User: The target is a phage tail assembly protein from Ignatzschineria, possibly just one domain of it: MDQSKFTFDLFDGIPLEKDGETTYQKRVEFKALTAGEIFSAQDRSEEVRKTEDGYELIVSPTKLSREIIRLSVRRIGDIDGLSLAVMGKMTSRDLEHLYAKHEEFQGLDNALLQKRTEGAKKLGKQ

The starting minibinder is: SSERLERFRAEYPDDARAYEEVTGRSLEEFERRFAESAKGIKNPDLAMGIRAFAARAFIQIARLQQ

In silico complex, binder last:
Amino acid sequence: MDQSKFTFDLFDGIPLEKDGETTYQKRVEFKALTAGEIFSAQDRSEEVRKTEDGYELIVSPTKLSREIIRLSVRRIGDIDGLSLAVMGKMTSRDLEHLYAKHEEFQGLDNALLQKRTEGAKKLGKQ
Amino acid sequence: SSERLERFRAEYPDDARAYEEVTGRSLEEFERRFAESAKGIKNPDLAMGIRAFAARAFIQIARLQQ
């Protein structure tokens, strides 16, 4: 599990031009982030915001999400990584699917722990 | 808004709890900033997923800094 890849397919896929042809890349593989990647995502998501007391440096929540999920992609089909430009070509339902599947990816270890504690069946409805 | 925050607490209770405990910041402040950041996101289910992901990212960052 943590040494094997977690994969799933996009619904629509991402266009890739190769040898004059366009193919649609669908197979997403996630990876764990390094600390450096997490700090880079934070740095790229910083914004200066004006307040009553002066200026404040904040981390934009949506930019942070975008950077973290983007860096979590090892590959999509033949596309290595996920640039902002490539991410911008995704359909809305594929983007939603990506976030939902990453939640599943992060939750695998939690699911094992919950089975041991006999868990909370009420949370099993999706 | 309050409705979106209540939905987040209901659907992601462990994340909601961990956010406040680990970051030391309130979920109300988080939601205010998320809502400002997310004004262009029209799909509410997508916005909820991105919200949860952002909360987890802030938790992860805070843990790395401890």

Reply: All structures and binding changes discussed here are computed predictions, with nothing measured in a lab.

User: What does I61F do to the binder?

Reply: Predicted affinity falls sharply. In binder helix 4, I61 rests against the target's I38, Q42 and L64. Phenylalanine keeps the same neighbours, so the contacts don't explain the loss, though its larger ring may fit poorly.

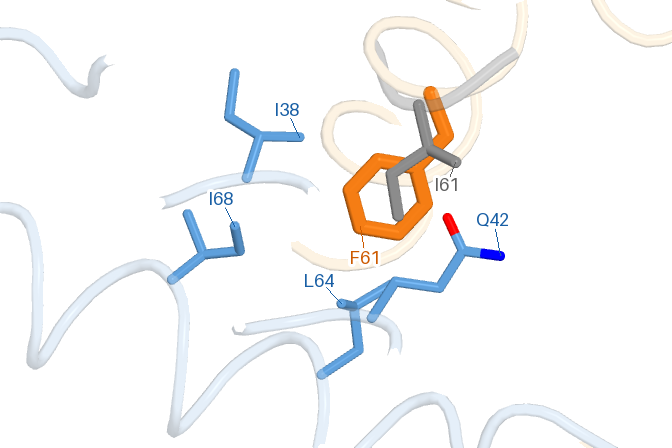
I61F beside target I38, Q42, L64 and I68, with the old side chain gray, the new one orange and target residues blue. Each close-up shows one of several predicted models, with close polar atoms joined by dashes; the description keeps to bonds found in a majority of the models.

User: How about F34Q, in helix 3?

Reply: Computed binding goes down steeply. F34 covers the target's P61 and T62, and with glutamine the binder has no reliable predicted placement. That patch probably needs a nonpolar partner.

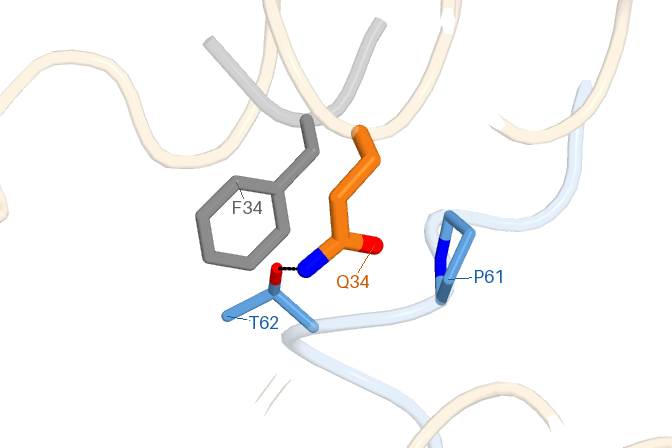
F34Q with target P61 and T62.

User: And its neighbour, R33W?

Reply: This candidate comes out behind in the prediction. R33 forms a salt bridge with target E56 and lies against target I58. Tryptophan gives these up and only grazes target R49 and P61. Binder Q65 gains contact with target F39, but that apparently cannot replace the charge pair.

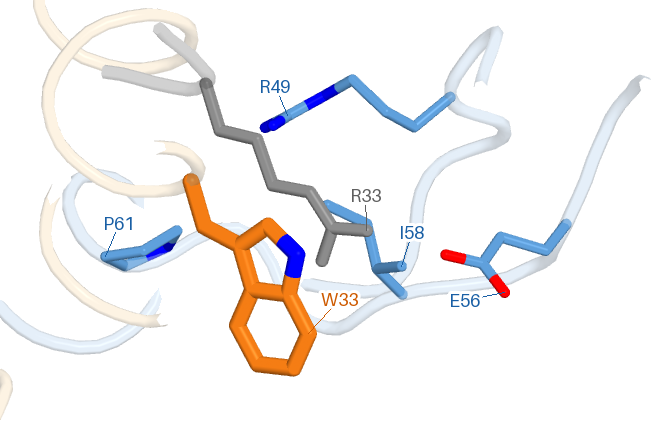
R33W with target R49, E56, I58 and P61.

User: What happens with A38T?

Reply: It is predicted to be very harmful. This helix 3 alanine just brushes target T62, and threonine leaves the binding arrangement uncertain. There may be too little room for a branched side chain, which also suits helices less well.

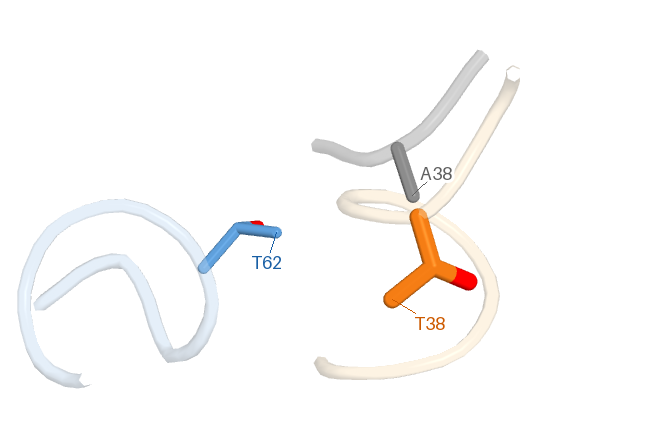
A38T near target T62.

User: What about I41T, in the loop after that helix?

Reply: Predicted affinity drops a long way. I41 makes only glancing contact with target T62, yet the mutant cannot be placed on the target with confidence. So faint a contact doesn't explain the loss.

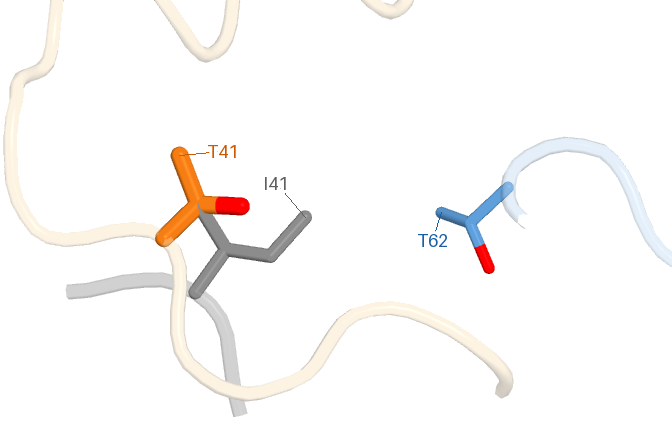
I41T near target T62, with the variant laid onto the earlier design's pose.

User: How does Y12R fare?

Reply: Computed binding goes up, making this the running best. From a binder loop, Y12 touches and hydrogen-bonds to target E103. Arginine keeps the contact and forms a salt bridge. Opposite charges likely account for the gain, even though binder D15 now lies near E103, whose charge it shares.

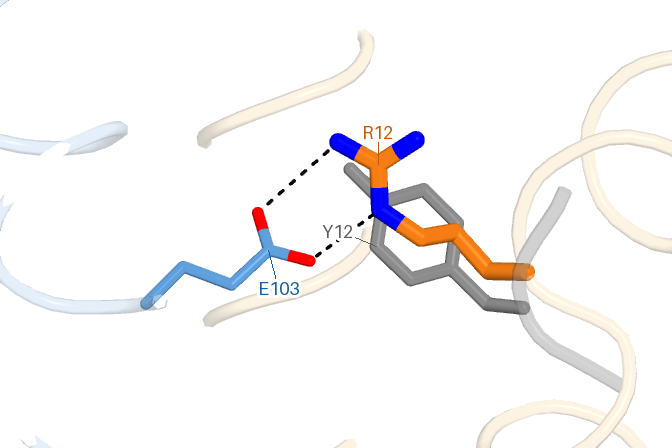
Y12R with target E103.

User: With R12 in place, what does A38T do?

Reply: Again it comes out far behind in the prediction. Alanine's light touch on target T62 gives way to an uncertain binding arrangement, consistent with this position needing a small residue.

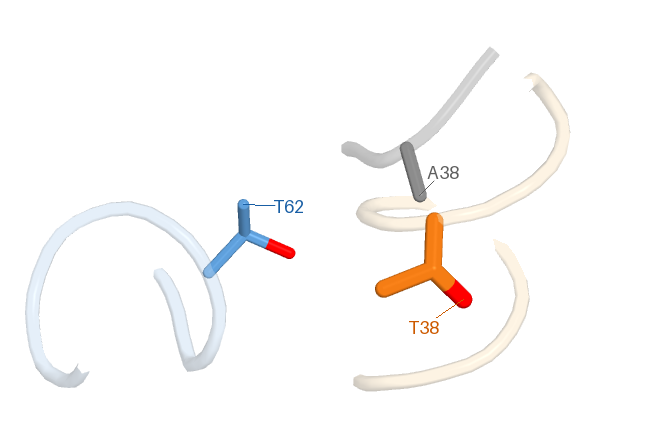
A38T beside target T62.

User: What about G49K, in helix 4?

Reply: Predicted affinity rises, and K49 joins R12 in the running best. Glycine hardly reaches target Y99. Lysine lies along the target's E96, Y99 and A100 and makes a salt bridge with E96. Its long chain probably fills empty space while its tip complements the acid, and it also favors a helix more than glycine does.

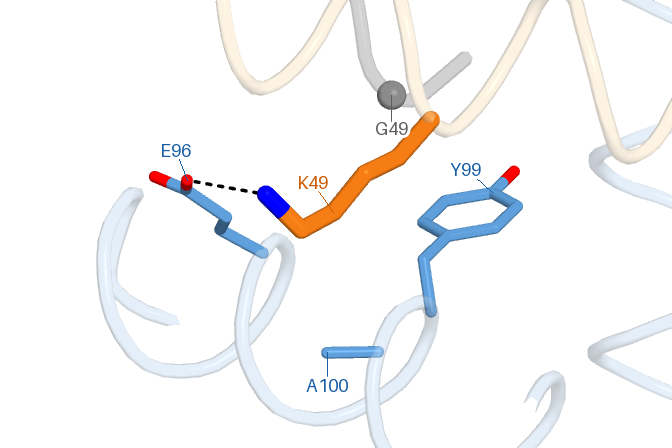
G49K with target E96, Y99 and A100.

User: And Q65V, near the binder's end?

Reply: Computed binding goes down sharply. Q65 skims target F39 and Q42, whereas valine skims only F39. Elsewhere, target P61 loses contact with binder S37 and gains it with binder R33. These small shifts hardly explain the drop, though valine's branching may unsettle helix 4.

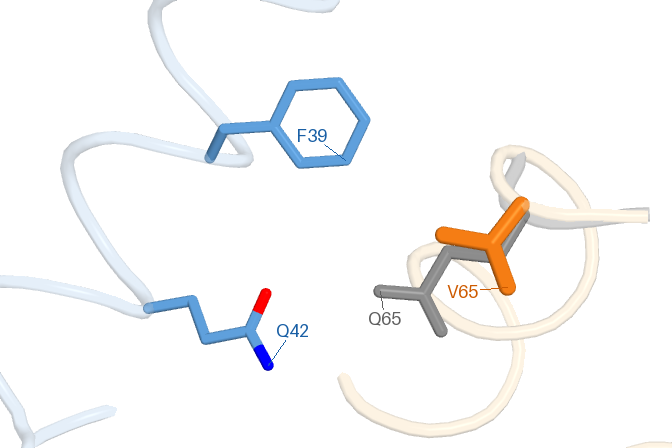
Q65V with target F39 and Q42.

User: How does I61T compare?

Reply: It is predicted to be harmful. In the running best, I61 sits against target Q42 and L64, while threonine meets target I38 instead. Binder Q65 gains a hydrogen bond to Q42, but binder E36 loses its salt bridge with target R49. Taken with I61F, this suggests a preference for a medium-sized aliphatic side chain.

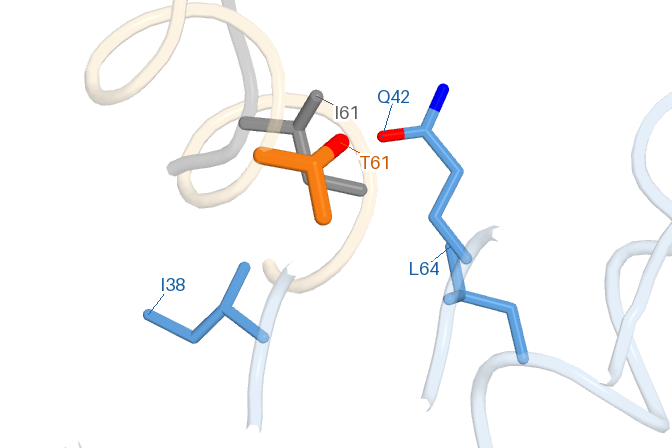
I61T with target I38, Q42 and L64.

User: What does F53T do?

Reply: It comes out ahead in the prediction, so the running best now carries R12, K49 and T53. In helix 4, F53 contacts the target's S65, I68, I69, Y99 and H102, and threonine keeps all but H102. Binder A57 now reaches I68, while binder A54 loses its backbone hydrogen bond to S65 and binder Q60 leaves target I38. The smaller side chain may let the helix settle more comfortably.

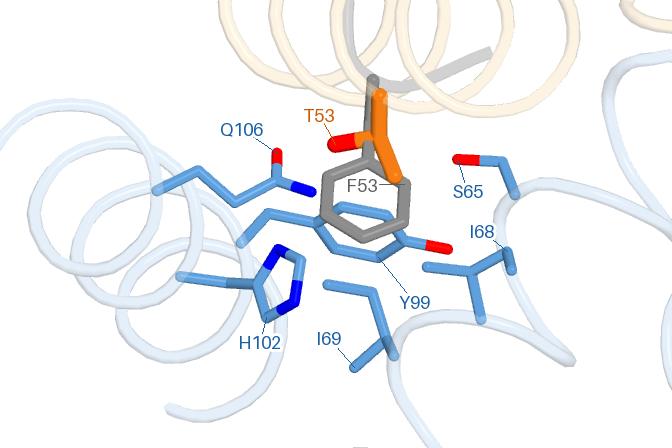
F53T with target S65, I68, I69, Y99, H102 and Q106.

User: And I50N, a turn earlier in that helix?

Reply: Predicted affinity falls steeply. I50 lies against target T62 and Y99, with a backbone hydrogen bond to target S65. Asparagine still hydrogen-bonds to S65 and touches Y99, but loses T62. Binder K49 also stops packing against target E96, although binder R56 reaches target Q106. A polar amide seems a poor substitute for hydrophobic packing here.

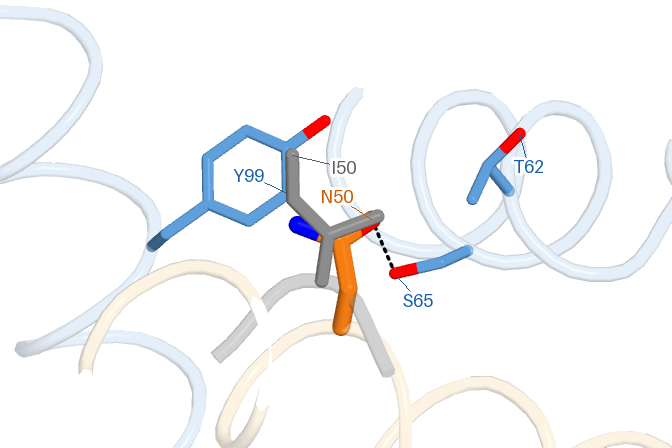
I50N with target T62, S65 and Y99.

User: What does I41T do on the current running best?

Reply: This time it is predicted to be harmless, with no real gain, so I41 stays. Its faint contact with target T62 disappears, and threonine finds no lasting partner. Perhaps the mutations adopted since make the design more tolerant of the change.

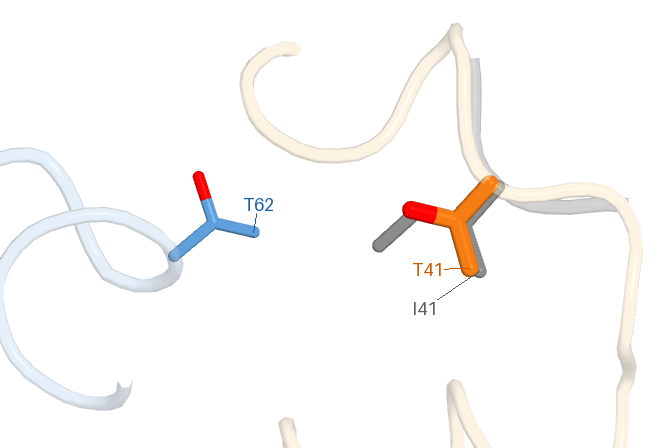
I41T beside target T62.

User: How about A57L?

Reply: Computed binding goes down a long way. Both alanine and leucine contact target L64 and I68 from helix 4, but the surroundings shift. Binder T53 loses target I68 and Y99, and binder I61 loses target L64. New contacts with target I38 and a restored backbone hydrogen bond to target S65 don't compensate. The extra bulk probably pushes the helix out of its seat.

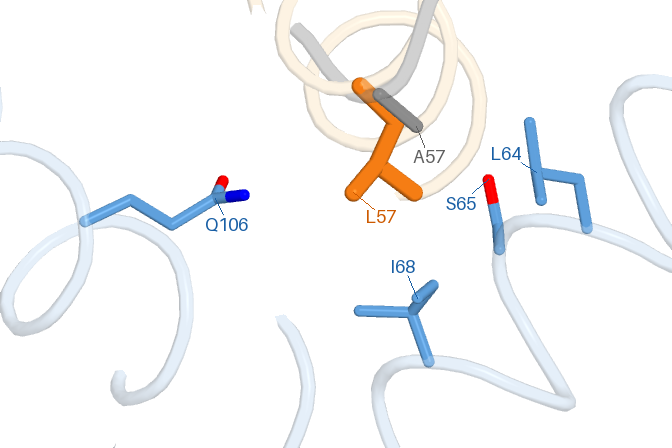
A57L with target L64, S65, I68 and Q106.

User: What happens with Q65Y?

Reply: Predicted affinity holds about level, and the running best keeps Q65. Glutamine only brushes target Q42, while tyrosine hydrogen-bonds to it and leans on target F39. Added contacts at this edge need not improve the prediction.

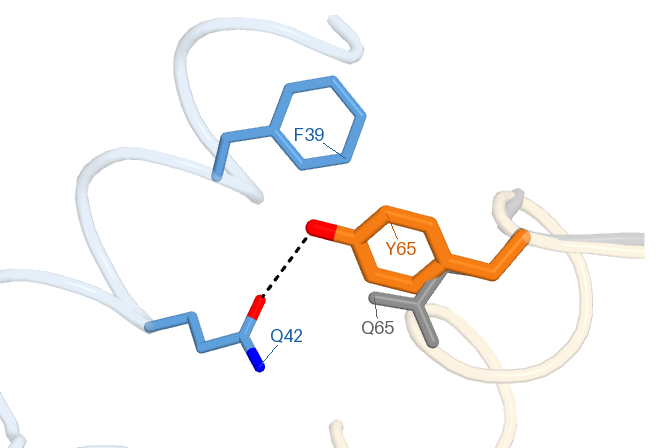
Q65Y with target F39 and Q42.

User: And I50V?

Reply: Computed binding is essentially unchanged, so I50 stays. Valine preserves the packing on target T62 and Y99 and the backbone hydrogen bond to target S65. Given the asparagine result, hydrophobic character appears to matter more here than exact length.

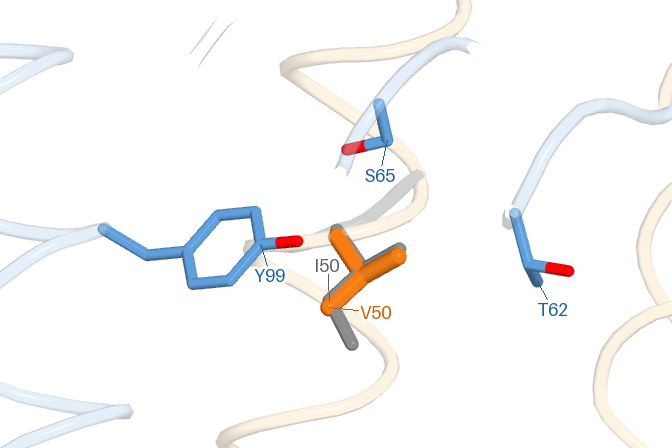
I50V with target T62, S65 and Y99.

User: Which design is best overall, and what does this target want from a binder?

Reply: The best combines Y12R, G49K and F53T, and comes out far ahead of the start in the prediction, with a confidently modelled interface: SSERLERFRAERPDDARAYEEVTGRSLEEFERRFAESAKGIKNPDLAMKIRATAARAFIQIARLQQ

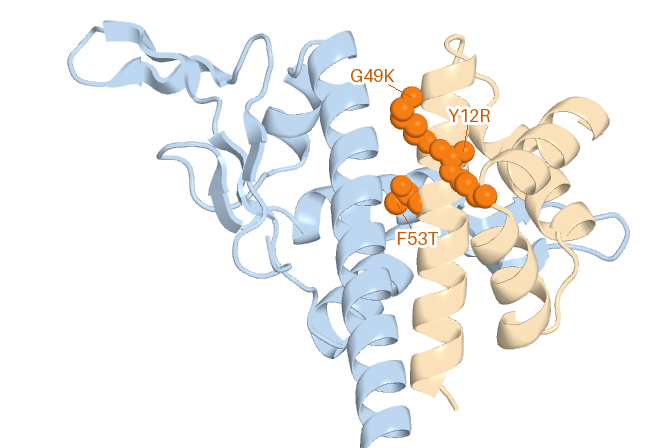
The final complex, with the target pale blue, the binder pale orange and side chains that differ from the start as orange spheres.

The predictions favor a close-fitting, largely nonpolar centre. That means binder F34 over target P61 and T62, isoleucine or valine at binder position 50 against target T62 and Y99, and binder I61 against target Q42 and L64. Compact residues suit the binder nearby: alanine at 38 and 57, and threonine over phenylalanine at 53.

Around this centre, they favor positive side chains facing the target's glutamates: binder R12 with E103, R33 with E56 and K49 with E96.

Other modelled contacts go untested by mutation. Binder S37 hydrogen-bonds to target S60 and T62, binder R56 pairs with target E103, binder F58 covers target V59, P61 and L64, and binder L64 meets target A35, I38 and F39.

On the binder, the predictions argue against polar replacements at 34, 50 and 61, extra bulk at 38, 57 and 61, and losing the charge at 33. Position 65 accepts glutamine or tyrosine but not valine, and threonine at 41 is tolerated only in the later design.